Researcher: The target is a helix-turn-helix type 11 domain-containing protein from Actinomycetota.

Target sequence: MHDYRLIGAKEVASKLGVSKGTAYRIIRDLNADMEAEGKKTIPGKVDEGKFMLAYFADLPGRSAGDER

Starting nanobody, numbered sequentially: QVQLVETGGGLVQAGGSLRLSCATSGFTFSDYVMGWYRQAPGKERELVASIANNGFAEYADSVKGRFTISRDNAKNTISLEMNSLKPDDTAVYYCNIRHIITRRRGNWGQGTQVTVSS

Here is the predicted structure of the unmutated complex.
Amino acid sequence: MHDYRLIGAKEVASKLGVSKGTAYRIIRDLNADMEAEGKKTIPGKVDEGKFMLAYFADLPGRSAGDER
Amino acid sequence: QVQLVETGGGLVQAGGSLRLSCATSGFTFSDYVMGWYRQAPGKERELVASIANNGFAEYADSVKGRFTISRDNAKNTISLEMNSLKPDDTAVYYCNIRHIITRRRGNWGQGTQVTVSS
Repeated sequence: MHDYRLIGAKEVASKLGVSKGTAYRIIRDLNADMEAEGKKTIPGKVDEGKFMLAYFADLPGRSAGDER
Repeated sequence: QVQLVETGGGLVQAGGSLRLSCATSGFTFSDYVMGWYRQAPGKERELVASIANNGFAEYADSVKGRFTISRDNAKNTISLEMNSLKPDDTAVYYCNIRHIITRRRGNWGQGTQVTVSS
């Protein structure tokens, strides 16, 4: 069972091999996407699922079709 | 322009091994998370393994312990070592990249076919 959890800049930096400053930028950008989707966010933290989907999940582009 | 070329697929018996290679060009290798994906007939493309610049790797549960992703920054390649292959691993395998800052994905190539017979 996967629980929802938030991760911070330290874990983002560790998983991507970037500076902590870059990790905060990434978190801000992902949270902007979530807010555009109508979801609430917390500064400096990001949903782990959103983060993993953005960088480590399946990347079909679009529904099994080619991207244009 | 980013280019990705998959090689190393083939026909193997169950329990066998293959090593896939992805030649990359047209980008700064360290700016990307890289991964191997597969698409079986009638299924959506799925992540198999991914690797960040610092070597942090994630694997689909179905391949953990059997597959190993690696990267060679000097040769601009990523590889997928596949051991203990099963018929369920039969698919076209693709590599791709995702830019850490912009999240822009590379274009999908033609992939390389892996067929595991029982």

Modeller: Every structure and every effect on binding here is a computational prediction, not a measurement.

Researcher: The first step pairs F56Y in CDR2 with I100A in CDR3. Binder Phe56 rests against target Lys15 and Phe56, while Ile100 touches target Val18 and hydrogen-bonds through its backbone to Tyr55. Does this favour binding?

Modeller: It is predicted to disfavour binding. No reliable pose emerges, so contacts cannot explain why.

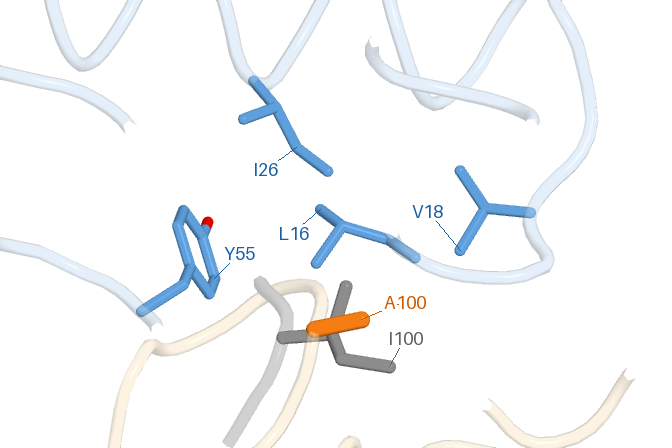
I100A near target Val18 and Tyr55, with the old side chain gray, the new orange and target residues blue. Dashes in these pictures mark polar contacts in a single prediction; the text counts only contacts that most of the models share.

Researcher: In CDR2, Ser50 touches target Phe56, and Glu58 meets target Lys15 and Met52. Is binding gained or reduced with S50M and E58D?

Modeller: Neither; predicted binding is about level, so the parent stays. In a shifted pose, Met50 adds target Lys15 and Met52, while Asp58 keeps the Lys15 salt bridge but loses Met52. These changes may cancel.

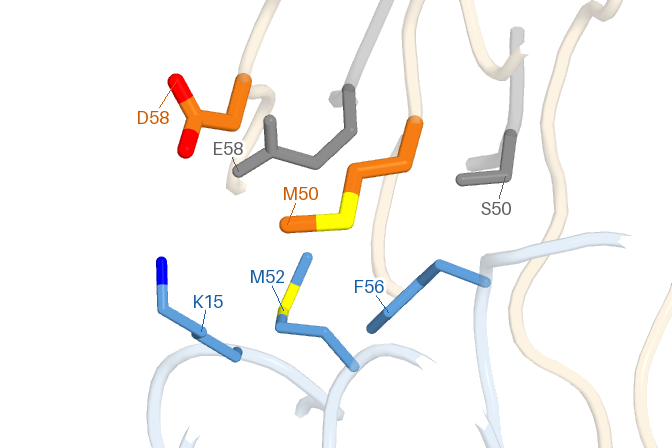
S50M and E58D near target Lys15, Met52 and Phe56.

Researcher: Is binding preserved with F56K and I100L, replacing the ring on target Lys15 and Phe56 and the isoleucine on target Val18?

Modeller: No, predicted binding is reduced. Leu100 keeps the old contacts and adds target Leu16, but Lys56 trades its packing for a hydrogen bond to target Ser14. Losing the ring is the likelier cost.

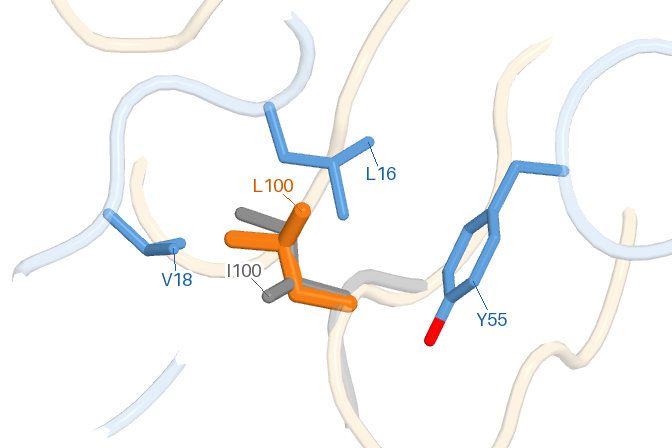
I100L near target Leu16, Val18 and Tyr55.

Researcher: Ser50 touches target Phe56; CDR3's Arg103 lies against target Leu30 and Tyr55 and pairs with Asp33. Would a variant with S50F and R103W beat the parent?

Modeller: Probably not; it is predicted to fall short. Phe50 still touches target Phe56, and Trp103 meets target Asp29, Leu30 and Tyr55. The Asp33 salt bridge disappears, which may outweigh the added packing.

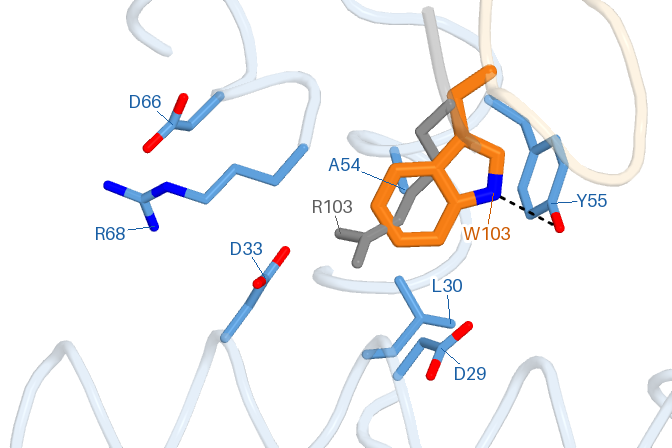
R103W near target Asp29, Leu30, Asp33 and Tyr55.

Researcher: Do S50R and N53V in CDR2 favour or disfavour binding? Ser50 sits on target Phe56, and Asn53 only grazes target Leu16.

Modeller: They favour predicted binding, and this becomes the parent. Val53 packs against target Leu16 and Gly17, with a backbone-to-backbone hydrogen bond to Leu16. Arg50 reaches target Met52 and Phe56, though near the like-charged Lys15. Closer packing may outweigh that repulsion, but neither mutation is isolated.

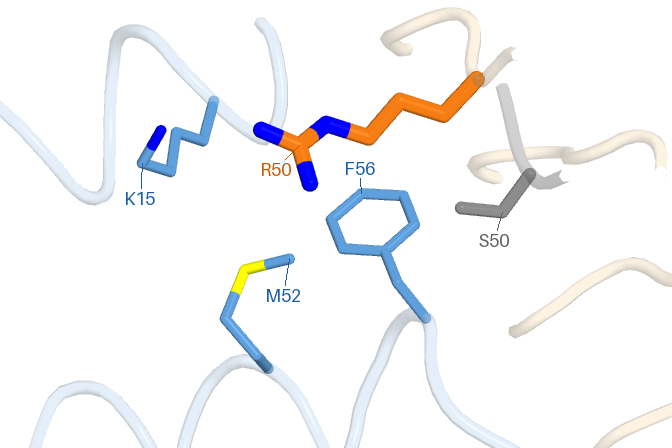
S50R near target Lys15, Met52 and Phe56.

Researcher: Is binding gained or reduced with R50W and R98Q? Arg50 touches target Met52 and Phe56; CDR3's Arg98 bonds to target Ala54's backbone and leans on Tyr55.

Modeller: Reduced, in the prediction. Trp50 meets target Tyr55, Phe56 and Ala57, and Gln98 keeps only the Ala54 bond. The pose shifts and binder Glu58 loses its salt bridge, perhaps to accommodate the rigid indole.

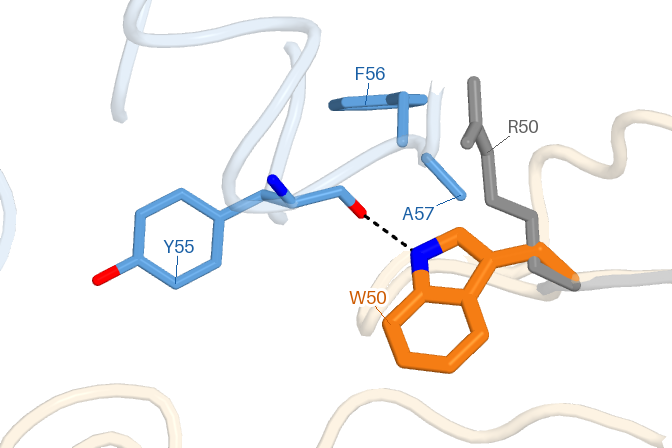
R50W near target Tyr55, Phe56 and Ala57.

Researcher: Is binding preserved with T28I, R50S, E58F and R98K? CDR1's Thr28 has no steady contact. On the target, Arg50 meets Met52 and Phe56, Glu58 meets Lys15, and Arg98 meets Ala54 and Tyr55.

Modeller: Preserved and improved, by prediction, giving a new parent. In a shifted pose, Phe58 covers target Met52, Phe56 and Ala57, and Ser50 hydrogen-bonds to target Phe56's backbone. Lys98 keeps the Ala54 bond and pairs with target Asp58, while Ile28 stays uninvolved. A ring plausibly suits that hydrophobic patch, though the credit cannot be divided.

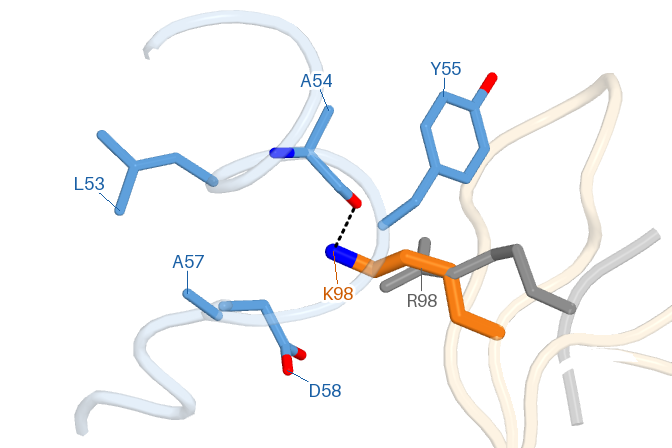
R98K near target Ala54, Tyr55 and Asp58.

Researcher: S50L and R103Q replace the serine bonded to target Phe56 and the arginine paired with target Asp33. Do they favour binding?

Modeller: They strongly disfavour predicted binding. There is no dependable pose to inspect, but leucine's side chain cannot hydrogen-bond and glutamine is uncharged, so both polar links may suffer.

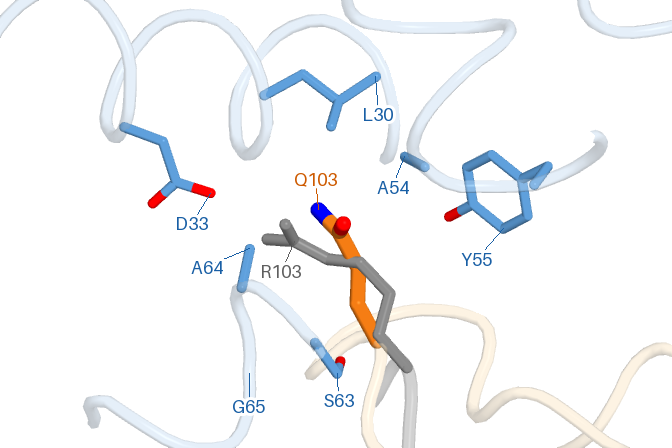
R103Q near target Leu30, Asp33 and Tyr55.

Researcher: In CDR2, Ser50 and Asn54 bond to the target backbone at Phe56 and Ser14, respectively. Is binding gained or reduced with S50G and N54G?

Modeller: The prediction is reduced binding. Both glycines merely brush the target. The missing hydrogen bonds, and perhaps a floppier loop, could account for it.

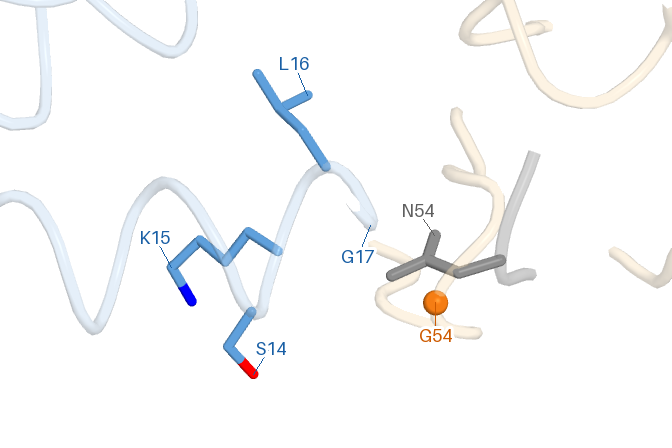
N54G near target Ser14, Lys15 and Gly17.

Researcher: Binder Phe56 contacts target Lys15, Met52 and Phe56, and CDR3's Ile101 contacts target Arg25. Is binding preserved with F56M and I101V?

Modeller: No, predicted binding drops sharply. The pose shifts and neither replacement holds a steady contact, suggesting that they cannot fill the same space.

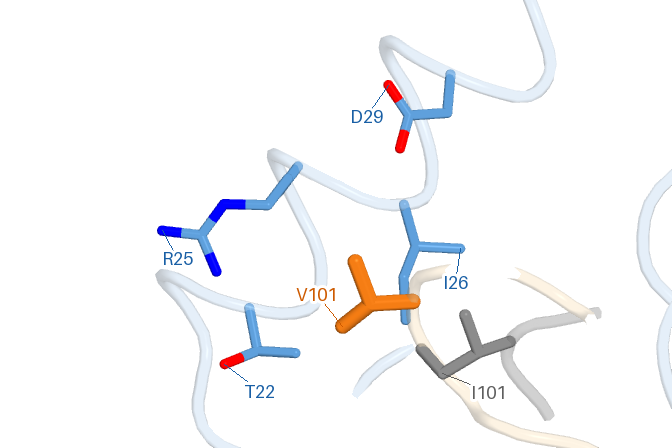
I101V near target Thr22, Arg25 and Ile26.

Researcher: Would I51F and F56Q in CDR2, with R104Q and R105Y in CDR3, beat the parent? Ile51 grazes target Phe56, binder Phe56 covers target Lys15, Met52 and Phe56, Arg104 has no steady partner, and Arg105 pairs with target Asp58.

Modeller: It is expected to fall far short, and no trustworthy pose emerges. Removing both an aromatic contact and a salt bridge is a plausible cause.

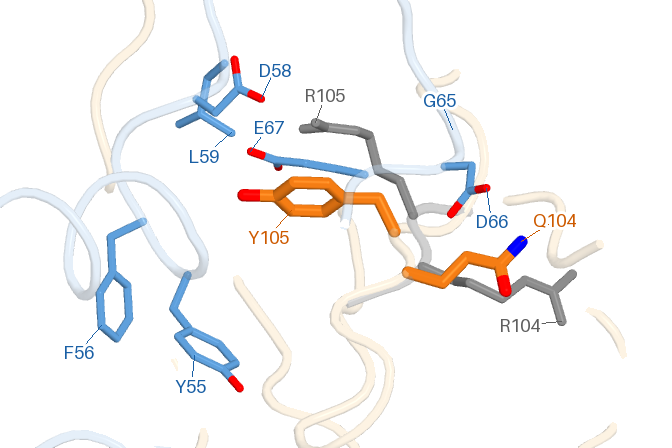
R105Y and R104Q near target Tyr55, Asp58 and Glu67.

Researcher: Do F58P and I101L favour binding? Phe58 lies on target Met52, Phe56 and Ala57, and Ile101 on target Arg25.

Modeller: They disfavour it, as modelled. Pro58 keeps target Met52 and Phe56 but loses Ala57, and Leu101 only skims the helix around Arg25. Shape seems to matter as well as hydrophobicity.

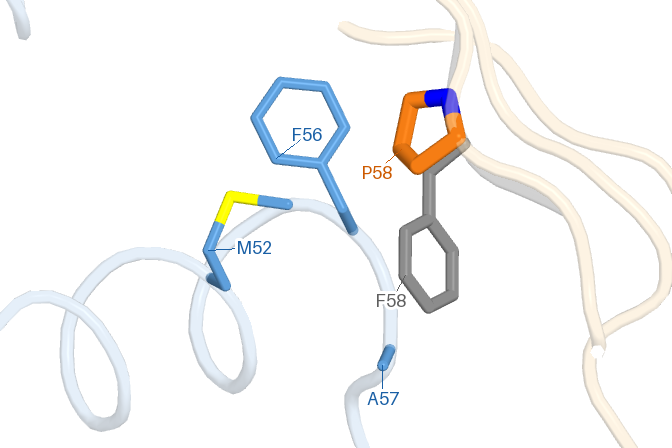
F58P near target Met52, Phe56 and Ala57.

Researcher: Is binding gained or reduced with A52E, V53Y, R103F and R104E? CDR2's Ala52 touches target Leu16 and Phe56, Val53 touches target Gly17, Arg103 pairs with target Asp33, and Arg104 lacks a steady contact.

Modeller: Greatly reduced, by prediction, with a different pose. Glu52 hydrogen-bonds to target Ser19 and Thr22, Phe103 touches target Leu30 and Asp33 without a salt bridge, and the other two contribute little contact. A charge may be unwelcome in Ala52's hydrophobic niche.

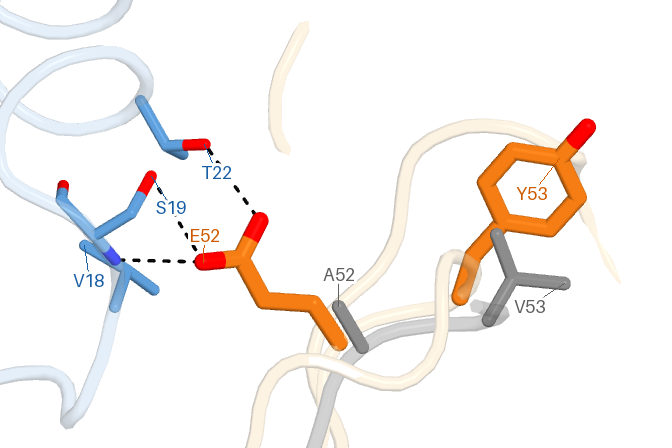
A52E and V53Y with target Val18, Ser19 and Thr22.

Researcher: Is binding preserved with A52I and F58M? Ala52 sits against target Leu16 and Phe56, and Phe58 against target Met52, Phe56 and Ala57.

Modeller: No, computed binding falls steeply. Ile52 meets target Lys15 and Leu16, Met58 keeps only target Phe56, and binder Phe56 loses Lys15. Crowding at 52 and thinner coverage at 58 may both contribute.

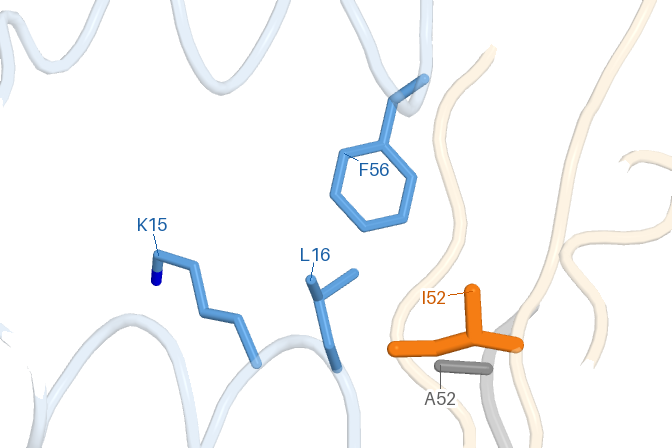
A52I near target Lys15, Leu16 and Phe56.

Researcher: Neither Ser30 nor Met34 in CDR1 steadily touches the target. Would S30T with M34A beat the parent?

Modeller: Most likely, yes, on the prediction, and it becomes the parent. Neither new residue makes a steady contact, although binder Arg105 gains a salt bridge to target Glu67. The effect may be indirect; local contacts do not explain it.

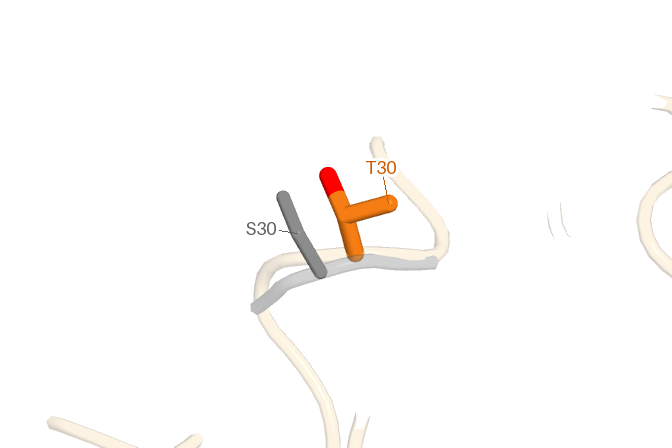
S30T, with no target residue close enough to draw.

Researcher: Do S50M and F56W favour binding? Ser50 bonds to target Phe56's backbone, and binder Phe56 covers target Lys15, Met52 and Phe56.

Modeller: They are predicted to disfavour it heavily. Met50 keeps the packing without the hydrogen bond, Trp56 only grazes target Ser14 and Lys15, and binder Val33 loses target Tyr55 and Phe56. The combined bulk may push the surfaces apart.

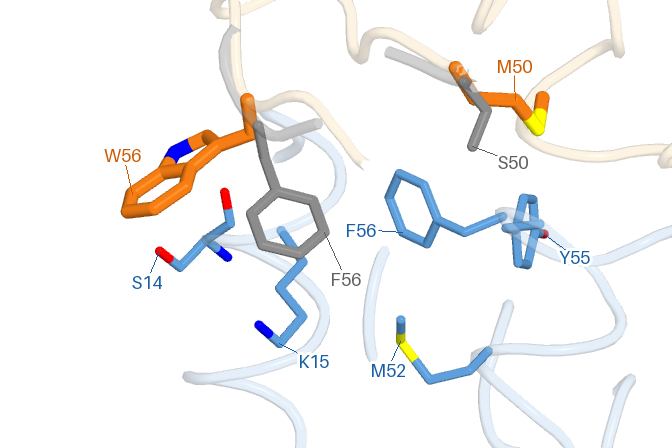
F56W and S50M near target Lys15, Met52 and Phe56.

Researcher: Is binding gained or reduced with A52G and F58S? Both old residues touch target Phe56, with Ala52 also on target Leu16 and Phe58 on target Met52 and Ala57.

Modeller: Much reduced, as modelled. The pose shifts, Gly52 scarcely reaches target Leu16 and Gly17, and Ser58 has no steady partner. The hydrophobic patch is probably left underfilled.

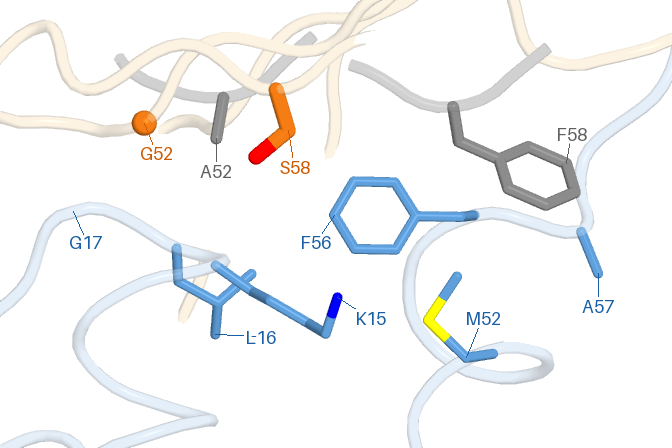
A52G and F58S near target Leu16, Met52 and Phe56.

Researcher: Phe58 covers that same patch, and Lys98 links to target Ala54 and Asp58. Is binding preserved with F58Y and K98R?

Modeller: Yes, predicted binding is essentially preserved, and the parent stays. Tyr58 keeps the same partners, while Arg98 retains both links and adds target Tyr55 and Ser63. Keeping a ring and a positive charge appears sufficient.

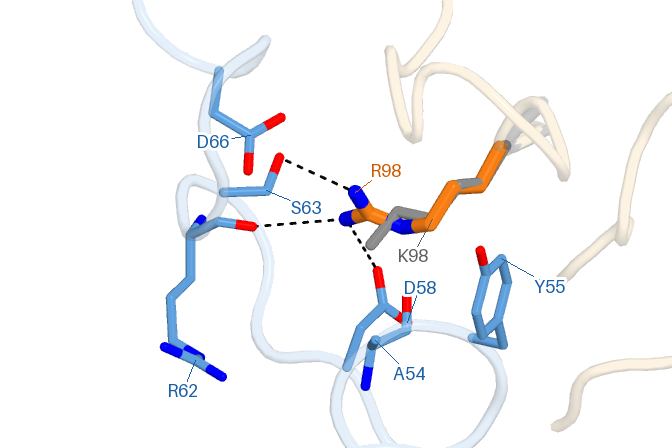
K98R near target Ala54, Tyr55, Asp58 and Ser63.

Researcher: Would F58K with R105N beat the parent? Phe58 touches target Met52, Phe56 and Ala57, and Arg105 pairs with target Asp58 and Glu67.

Modeller: It is predicted to fall far short. Lys58 loses target Ala57, Asn105 has no steady contact, and framework Tyr37 lets go of target Asp58. Lost charge pairing and poorer packing probably combine.

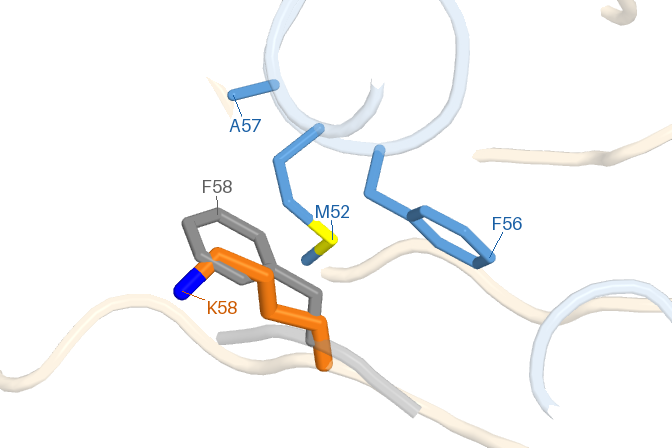
F58K near target Met52, Phe56 and Ala57.

Researcher: Which design is best overall?

Modeller: The one carrying T28I, S30T, M34A, N53V, E58F and R98K, with position 50 back at serine. Its modelled interface is confident, and its predicted binding is far better than the start's.

Its sequence: QVQLVETGGGLVQAGGSLRLSCATSGFIFTDYVAGWYRQAPGKERELVASIAVNGFAFYADSVKGRFTISRDNAKNTISLEMNSLKPDDTAVYYCNIKHIITRRRGNWGQGTQVTVSS

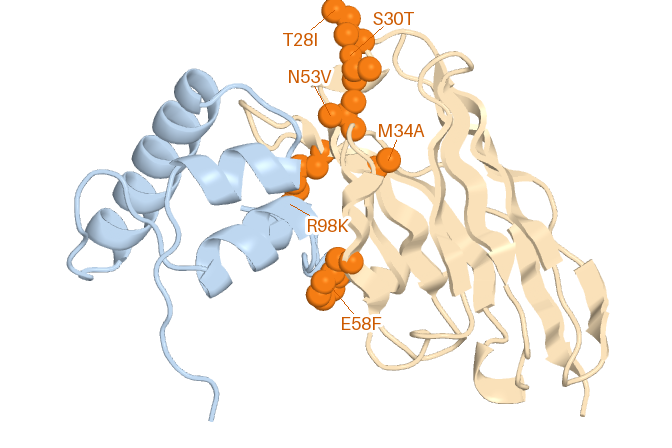
The final complex, target pale blue and binder pale orange, with side chains that differ from the start as orange spheres.

Researcher: What does this target want from a binder?

Modeller: The predictions favour aromatic cover over target Met52 and Phe56, from phenylalanine at binder position 56 and phenylalanine or tyrosine at 58. Nearby, they favour compact Ala52, Val53 against target Gly17, and Ser50 and Asn54 bonding to the target backbone. In CDR3, they favour Ile101 against target Arg25 and positive charges facing the target's acids: lysine or arginine at 98 for Asp58, Arg103 for Asp33, and Arg105 for Asp58 and Glu67.

Because the mutations come in groups, these preferences are inferences. The predictions argue against replacing binder Phe56, resizing Ala52, removing the ring at 58, or neutralising those CDR3 charges.